Tuning a helical minibinder against a DUF2442 domain

The starting design was a minibinder of 67 residues that laid its first two helices against the target, a DUF2442 domain-containing protein from the Terrabacteria group.

Target sequence: MEQIFPKVLQAVAGDNYTVYAYLNDGTVRCVDMKPMIAQGGVFEQLRDEAFFATRLTVLNDTVAWDLTGEHDPAQCIDIDPFTVADMPVTADPLETVV

Starting binder sequence: SLNYPLVYFLFRMEFQKEFPDSKLTPSEVFYFFLTQLYLIKPEKEYTNEELAKEIVEAYREFLKANQ

Co-folded model of the target and the binder:
């Protein structure tokens, strides 16, 4: 069973609970976290805007929020990269128009 | 109904605790064994927690069979 799975290479926080995820397929995905936050539970703490923006990183090859500051893949809130890969492709927010 | 982002998170917590040295990523294990469980028992109903545990169990049995 060999299959190329999506991997997130970089994650950048945008406004209004948006994450821009840079996938290994060369696309950037616009990930709206509001539906998951609204469901509550483990994702509810992402509602804190400071936490959302400052803890965002890449762990487990996907979009993650680091719970301890130690970059421990077991101590994070993450979403599976296939969910990320189902999100709409968008323009690279870090790229200048050239 | 099932909340797949929550199922993945619960699965990943257990998976990394039990298999910290796995060569397969959490996502690879999750999607492969989720698919297998559905194919084998398509009518079985799960809670979020039960499904996460069943995926871990399926991976554990896979490793035993392929020692």
């Amino acid at each position: 069973m060999e299959q190329i799975f999506p991997k997130v290479l970089q994650a950048v926080a945008g406004d209004n609970y948006t994450v821009y995820a840079y996938l290994n397929d060369g696309t950037v995905r616009c990930v709206d976290m509001k539906p998951m936050i609204a469901q509550g539970g483990v994702f509810e703490q992402l509602r804190d805007e400071a936490f959302f923006a400052t803890r965002l990183t890449v762990l487990n090859d996907t979009v993650a929020w680091d719970l301890t500051g130690e970059h421990d893949p077991a101590q994070c809130i993450d979403i599976d990269p296939f969910t990320v890969a189902d999100m709409p492709v968008t323009a690279d927010p870090l790229e200048t128009v050239v | 109904s099932l909340n797949y982002p929550l199922v993945y998170f619960l699965f990943r917590m257990e998976f990394q605790k039990e298999f910290p040295d796995s060569k397969l990523t959490p996502s690879e294990v999750f999607y492969f064994f989720l698919t297998q469980l559905y194919l084998i028992k398509p009518e079985k109903e799960y809670t979020n927690e039960e499904l996460a545990k069943e995926i871990v169990e399926a991976y554990r049995e896979f490793l035993k069979a392929n020692q």

The binder's first helix ran from the target's hydrophobic Met36, Val42 and Phe43 across a strand ending in Asp78 and Ile79. Its second helix lay against target Phe5, Asp80, Pro81 and Phe82. All structures and outcomes here came from prediction, and none from the bench. Each variant was built on, and compared with, the best design so far, called the template.

1. We begin on the first helix, with tyrosine in place of Pro5, valine in place of Tyr8 and asparagine in place of Arg12. Pro5 had rested on target Met36 and Phe43, Tyr8 had covered Asp78 through Asp80, and Arg12 had formed a salt bridge with Asp78. The variant was far less likely to bind, by the model. It found no reliable pose, probably because so much contact was disturbed at once.

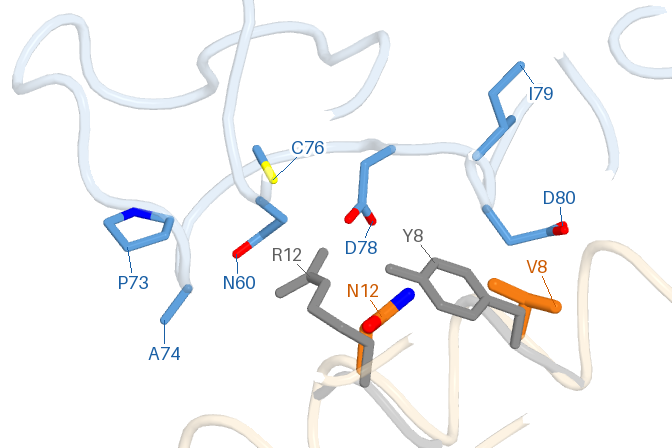
Valine for Tyr8 and asparagine for Arg12, overlaid on the template's pose near target Asp78, with old side chains gray, new ones orange and target residues blue. Each close-up shows one of several predicted models, with close polar atoms joined by dashes; the text goes by what most predictions agree on, which may be fewer bonds.

2. Threonine went in place of Leu6, which grazed target Val42 and Phe43, and phenylalanine in place of Tyr8, which hydrogen-bonded to target Asp78. The pair was predicted to impair binding. Thr6 stayed peripheral, while Phe8 kept target Ile79 and Asp80 but lost Asp78. That lost contact may have mattered, though neither swap was tried alone.

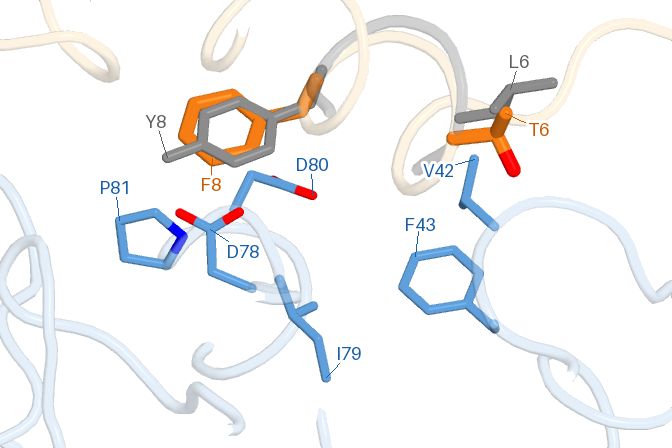
Phenylalanine for Tyr8 and threonine for Leu6, with target Val42, Phe43 and Asp78 through Pro81.

3. Next came methionine in place of the peripheral Leu6 and lysine in place of Arg12. Besides pairing with target Asp78, the arginine had hydrogen-bonded to the backbone of Pro73, Ala74 and Cys76. This variant underperformed badly in silico, with no dependable pose. Lysine kept the charge but lacked arginine's broad fan of hydrogen-bond donors, which this site probably needed.

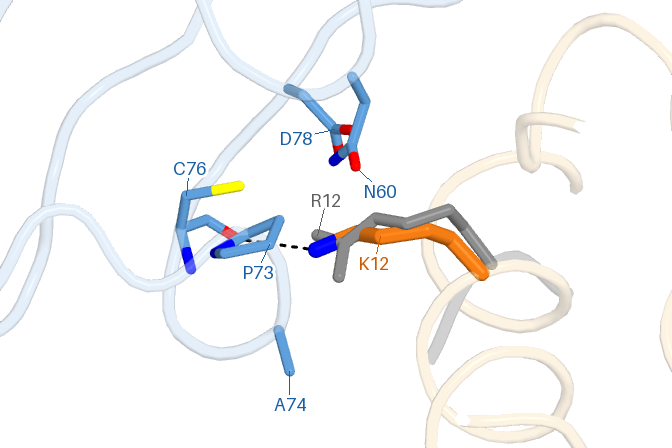
Lysine for Arg12, beside target Pro73, Ala74, Cys76 and Asp78.

4. Tyrosine went in place of Phe9, which lay on target Val42 and Ile77, and aspartate in place of Asn48, on the third helix away from the interface. The result was expected to be a stronger binder, and it became the template. Tyr9 touched the same residues and Asp48 made no steady contact, so the contacts did not explain the gain.

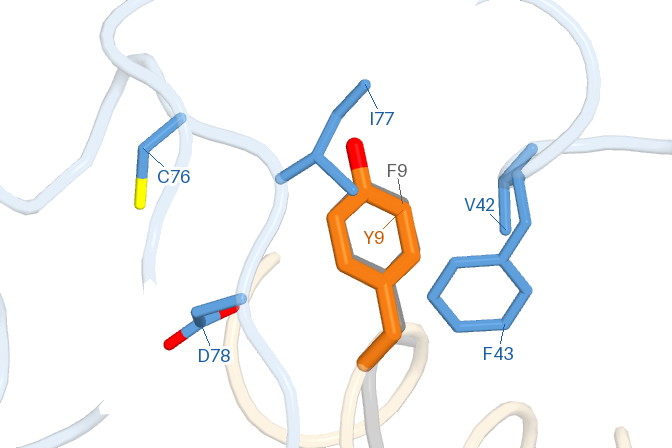
Tyrosine for Phe9, near target Val42 and Ile77.

5. We then had lysine in place of Tyr8, over target Asp78 through Asp80, and leucine in place of Glu28, which leaned on target Phe5. These swaps were expected to hurt greatly, and the model could not settle on a pose. Lysine might seem suited to the nearby aspartates, but it probably could not replace the ring's flat packing.

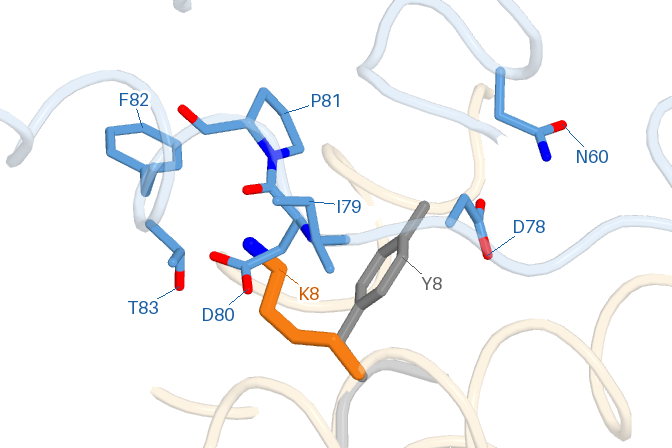
Lysine for Tyr8, overlaid on the template's pose near target Asp78, Ile79 and Asp80.

6. Aspartate went in place of both Gln16 and Pro26. The glutamine had hydrogen-bonded to target Asn60 and touched Ala74, while the proline only brushed Asn60. Binding was predicted to be severely impaired, with no convincing pose. Added negative charge may have been unwelcome on this acidic target.

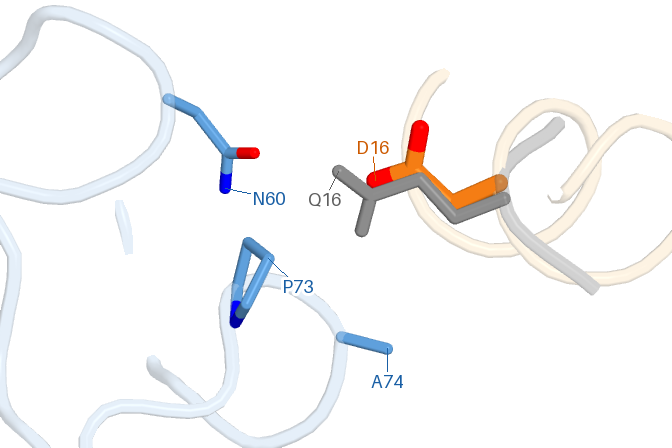
Aspartate for Gln16, overlaid on the template's pose beside target Asn60, Pro73 and Ala74.

7. This variant carried leucine in place of Tyr4, which skimmed target Asp80, and arginine in place of Gln16, the partner of target Asn60. It was expected to be a weaker binder. Arg16 kept the hydrogen bond and added target Pro73, and binder Pro26 settled onto Asn60, but Leu4 made no steady contact. Losing the tyrosine may have outweighed those gains.

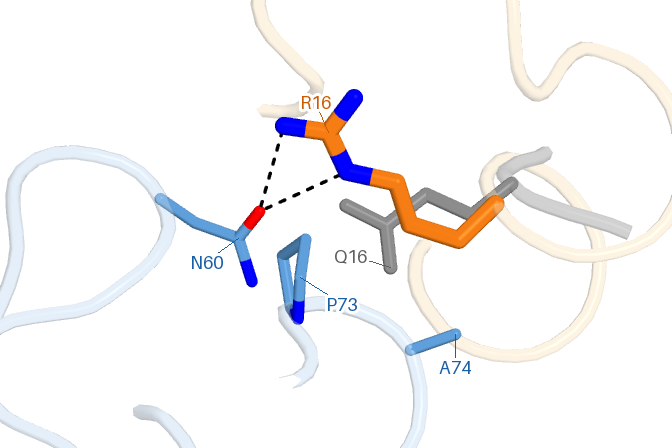
Arginine for Gln16, with target Asn60, Pro73 and Ala74.

8. Here we had arginine in place of Tyr8 and phenylalanine in place of Tyr31. Both tyrosines had lain on target Asp80, with Tyr8 hydrogen-bonding to Asp78 and Tyr31 to Asp80. By the model, binding became much less likely, and no trustworthy pose emerged. Again a positive charge seemed a poor substitute for the ring at position 8, although Tyr31's missing hydroxyl may have contributed.

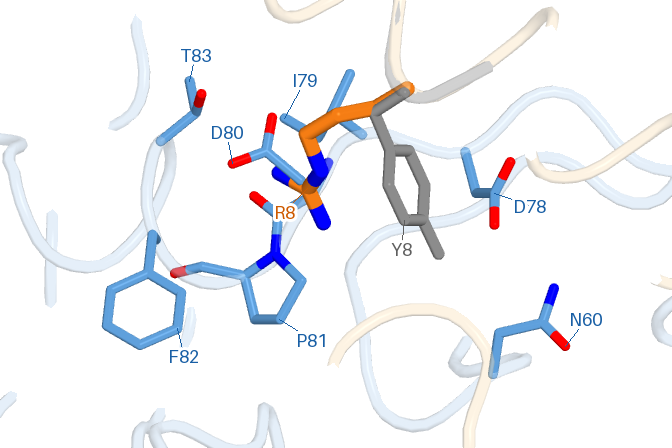
Arginine for Tyr8, overlaid on the template's pose near target Asp78 through Thr83.

9. Glutamate went in place of Pro5, on target Met36 and Phe43, and histidine in place of Gln16, by target Asn60 and Ala74. In silico, the variant underperformed by a wide margin. Both newcomers kept the old contacts, Glu5 added a hydrogen bond to target Thr83, and His16 reached Pro73. However, binder Tyr8 lost its bond to Asp78, and a charge on a hydrophobic patch was probably costly.

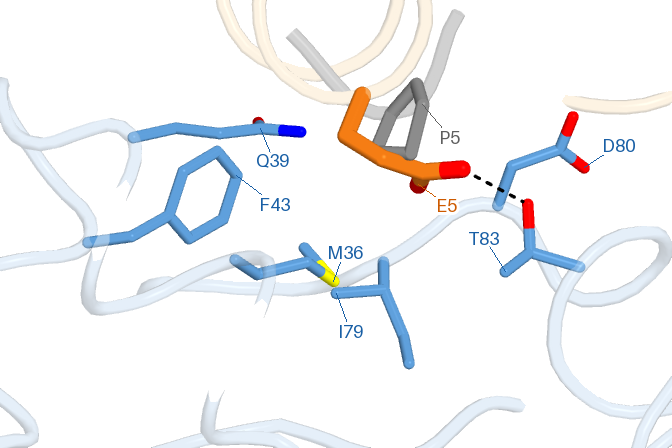
Glutamate for Pro5, among target Met36, Phe43 and Thr83.

10. Two marginal positions changed, with leucine in place of Met13, which grazed target Ala74, and serine in place of Pro26, which grazed target Asn60. The pair was expected to hurt substantially and left the pose unresolved. Such faint contacts did not explain this, though the proline may have helped shape the start of the second helix.

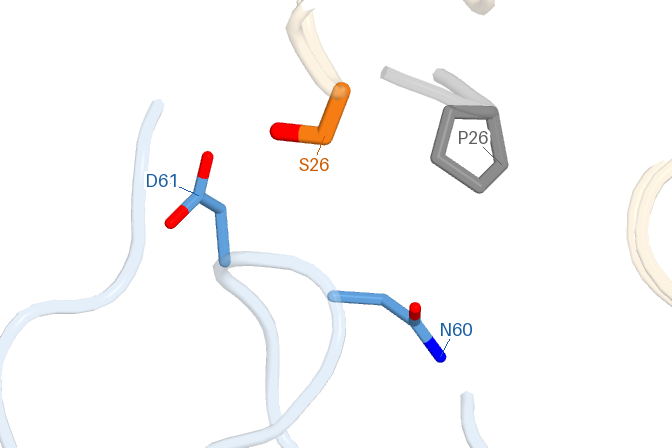
Serine for Pro26, overlaid on the template's pose beside target Asn60 and Asp61.

11. Glutamate went in place of Gln16, by target Asn60, and glutamine in place of Ser27, which touched target Phe5 and Pro81. The model expected a much weaker binder and gave no firm pose. Both variants with an acid at position 16 had now fared alike, suggesting that negative charge suited it poorly.

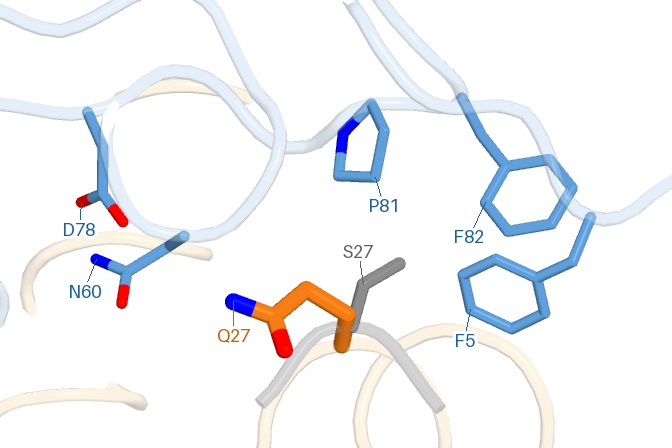
Glutamine for Ser27, near target Phe5 and Pro81.

12. Three swaps came together: glutamate in place of Leu6, phenylalanine in place of Gln16 and alanine in place of Phe30. Leu6 had skimmed target Val42 and Phe43, Gln16 had bonded to Asn60, and Phe30 had made no steady contact. The trio was predicted to improve binding and became the template. Glu6 lay on target Gly41 and Val42, hydrogen-bonding to the latter's backbone. Phe16 spread over Asn60, Pro73 and Ala74, and Ala30 met Pro81 and Phe82, perhaps because its small size allowed a closer approach. Binder Leu2 and Tyr4 also engaged, while Asn3 lost its hydrogen bond to target Gln39 and Tyr8 let go of Asp78, so those bonds appeared dispensable. No single swap could be credited.

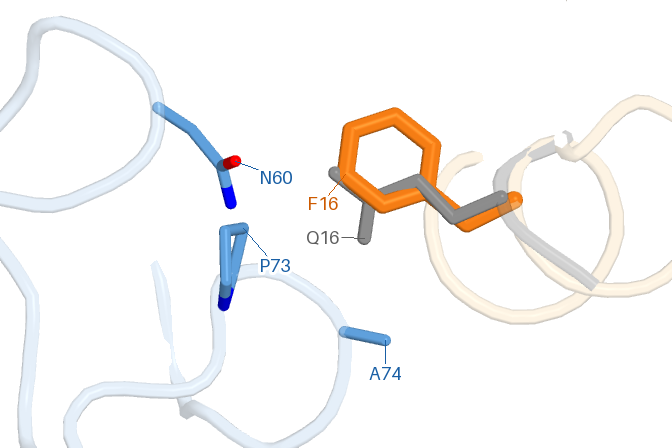
Phenylalanine for Gln16, with target Asn60, Pro73 and Ala74.

13. Phenylalanine went in place of Tyr4, now hydrogen-bonded to target Asp80, and arginine in place of Tyr9, on target Val42 and Ile77. This variant fell far short of the template in silico and had no reliable pose. It removed a bonding hydroxyl and brought charge to a hydrophobic site, and either could have been responsible.

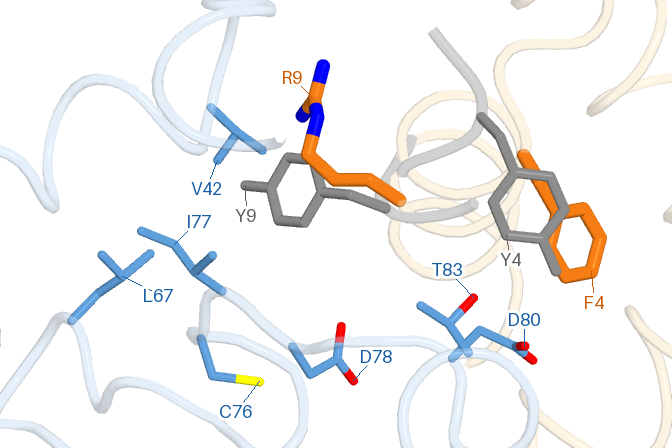
Arginine for Tyr9 and phenylalanine for Tyr4, near target Val42, Ile77 and Asp80.

14. We next had asparagine in place of Leu2, whose backbone bonded to target Gln39, and lysine in place of Tyr4, on target Asp80. The swaps were predicted to impair binding sharply, leaving the pose uncertain. Since asparagine could offer the same backbone bond, the lost tyrosine seemed the likelier cause.

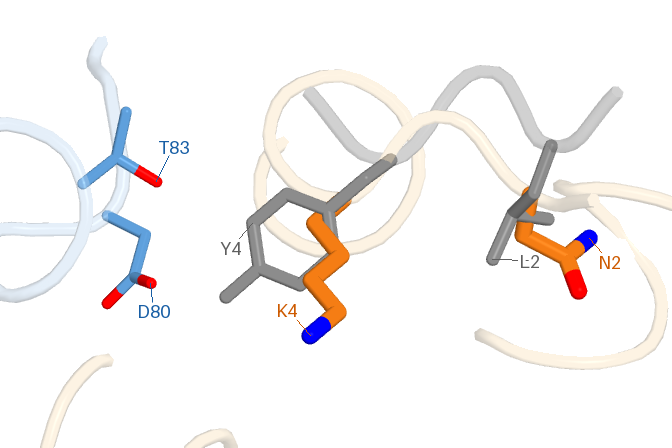
Lysine for Tyr4 and asparagine for Leu2, with target Asp80 and Thr83.

15. Glutamate went in place of Arg12, the partner of target Asp78, and phenylalanine in place of Met13, which brushed target Ala74 and Cys76. The variant was far less likely to bind, by the model, which could not place it with confidence. Glutamate would probably repel Asp78, and it could not donate hydrogen bonds to the neighbouring backbone.

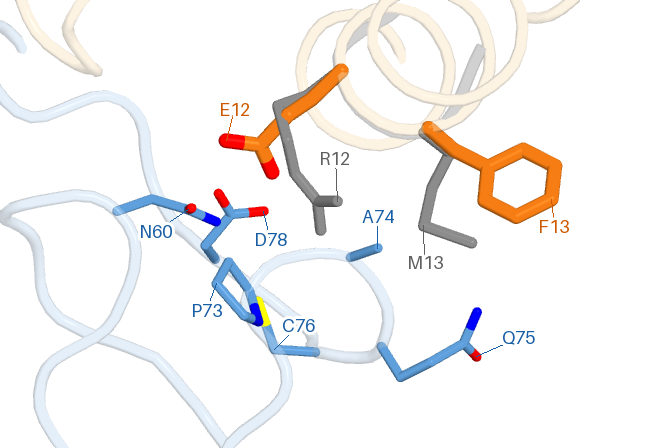
Glutamate for Arg12 and phenylalanine for Met13, overlaid on the template's pose near target Pro73 through Cys76 and Asp78.

16. Leucine went in place of Asn3, against target Gln39, and arginine in place of Tyr31, now resting on target Gln3, Phe5 and Phe82. Together they were expected to hurt a great deal, and no clear pose remained. The target's two phenylalanines may have preferred an aromatic neighbour to a flexible, charged one.

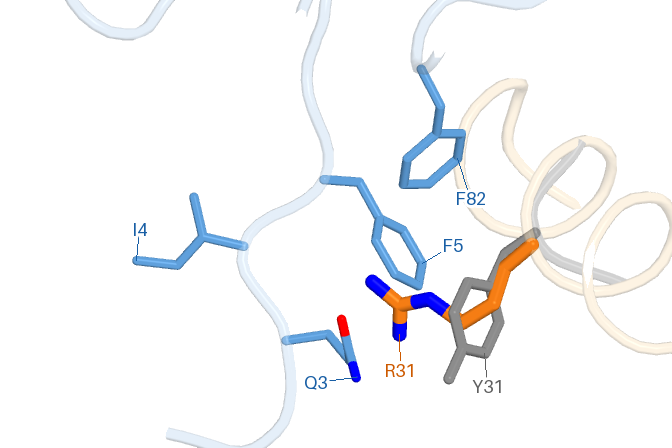
Arginine for Tyr31, overlaid on the template's pose by target Phe5 and Phe82.

17. This variant had histidine in place of Asn3, tyrosine in place of Phe16 and methionine in place of Leu34. The old residues had touched target Gln39, the Asn60, Pro73 and Ala74 patch, and Phe82, respectively. It underperformed in silico. Met34 stayed on Phe82, but His3 moved to target Phe82, Thr83 and Asp86, hydrogen-bonding to the last. Tyr16 lost steady contact, and binder Leu2, Tyr4 and Arg12 each gave up an interaction, suggesting that the binder had shifted to a poorer seat.

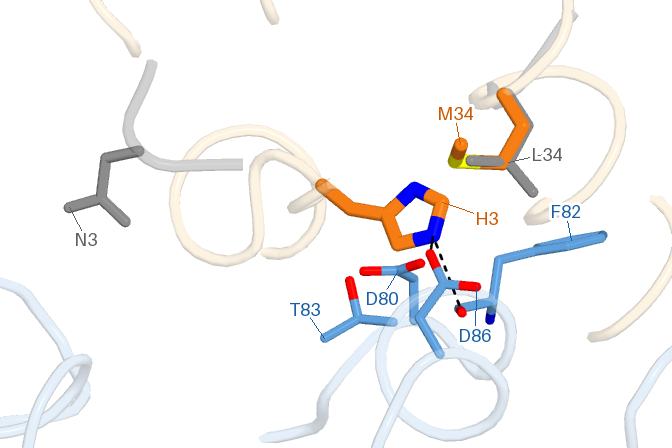
Histidine for Asn3 and methionine for Leu34 near target Phe82, Thr83 and Asp86, with the template overlaid on the new pose.

18. Valine went in place of Met13, which skimmed target Ala74 and Cys76, and glutamine in place of Ser27, which touched target Phe5 and bonded to the backbone of target Pro6. The pair was expected to help, and it became the template. Val13 made no steady contact, whereas Gln27 kept the serine's interactions and reached far enough to hydrogen-bond to target Asp61, a plausible source of the gain. The same swap had appeared in variant 11, where Glu16 or the earlier template may have masked its value.

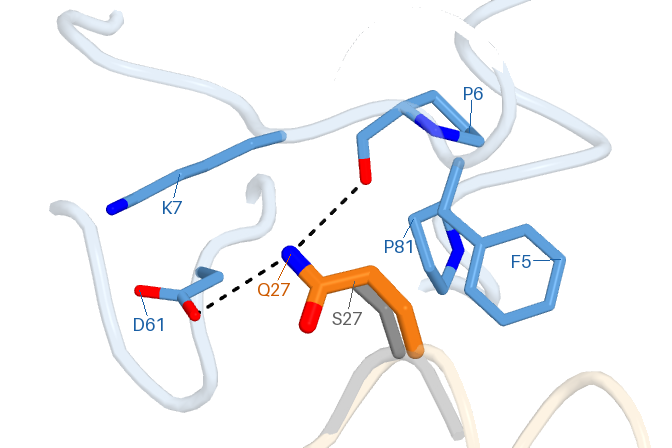
Glutamine for Ser27, with target Phe5, Pro6 and Asp61.

19. Asparagine went in place of both Pro5, on target Met36 and Phe43, and Pro26, now on target Asn60 and Asp61. A weaker binder was expected. Asn5 kept its neighbours, and Asn26 bonded to Asn60's backbone but left Asp61. Binder Phe16 slipped off target Asn60 and Pro73, and Arg12 lost its bond to Ala74. The rigid prolines may have helped position both helices.

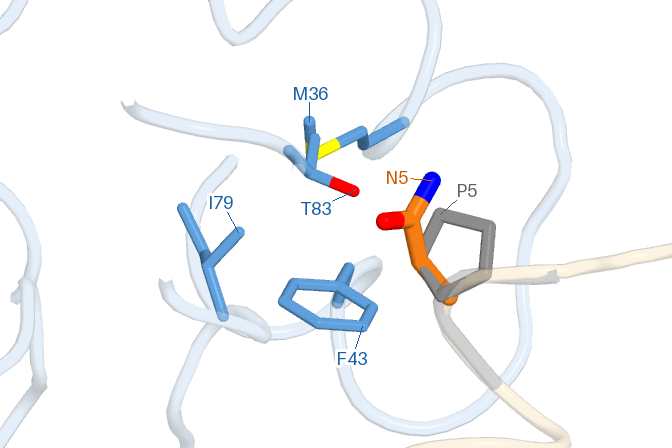
Asparagine for Pro5, beside target Met36 and Phe43.

The best design overall was variant 18, predicted to be a far stronger binder than the start, with a confidently modelled interface. It carried forward Glu6, Tyr9, Val13, Phe16, Gln27, Ala30 and Asp48.

Final binder sequence: SLNYPEVYYLFRVEFFKEFPDSKLTPQEVAYFFLTQLYLIKPEKEYTDEELAKEIVEAYREFLKANQ

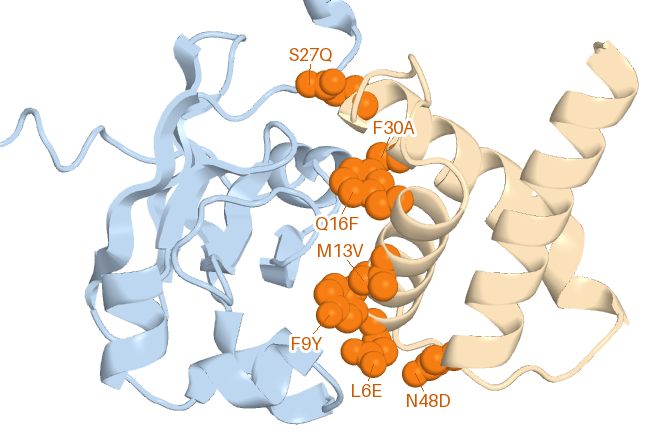
The final complex, with the target pale blue, the binder pale orange and side chains that differ from the start as orange spheres.

So what did this target want? Swaps always came in groups, so each preference was an inference. The predictions favored arginine at binder position 12, pairing with target Asp78 and bonding to the nearby backbone. Around it they favored aromatic rings: Tyr4 and Tyr8 by target Asp80, Tyr9 on Val42 and Ile77, Phe16 on Pro73 and Ala74, and Tyr31 against Phe5 and Phe82.

They also favored prolines at binder positions 5 and 26, a small side chain at 30, and polar reach at the edges, with Glu6 bonding to the target's Val42 backbone and Gln27 to Asp61. They disfavored any tested replacement for Arg12, acids at positions 5 and 16, and trading interface tyrosines for lysine or arginine, however inviting the target's aspartates looked.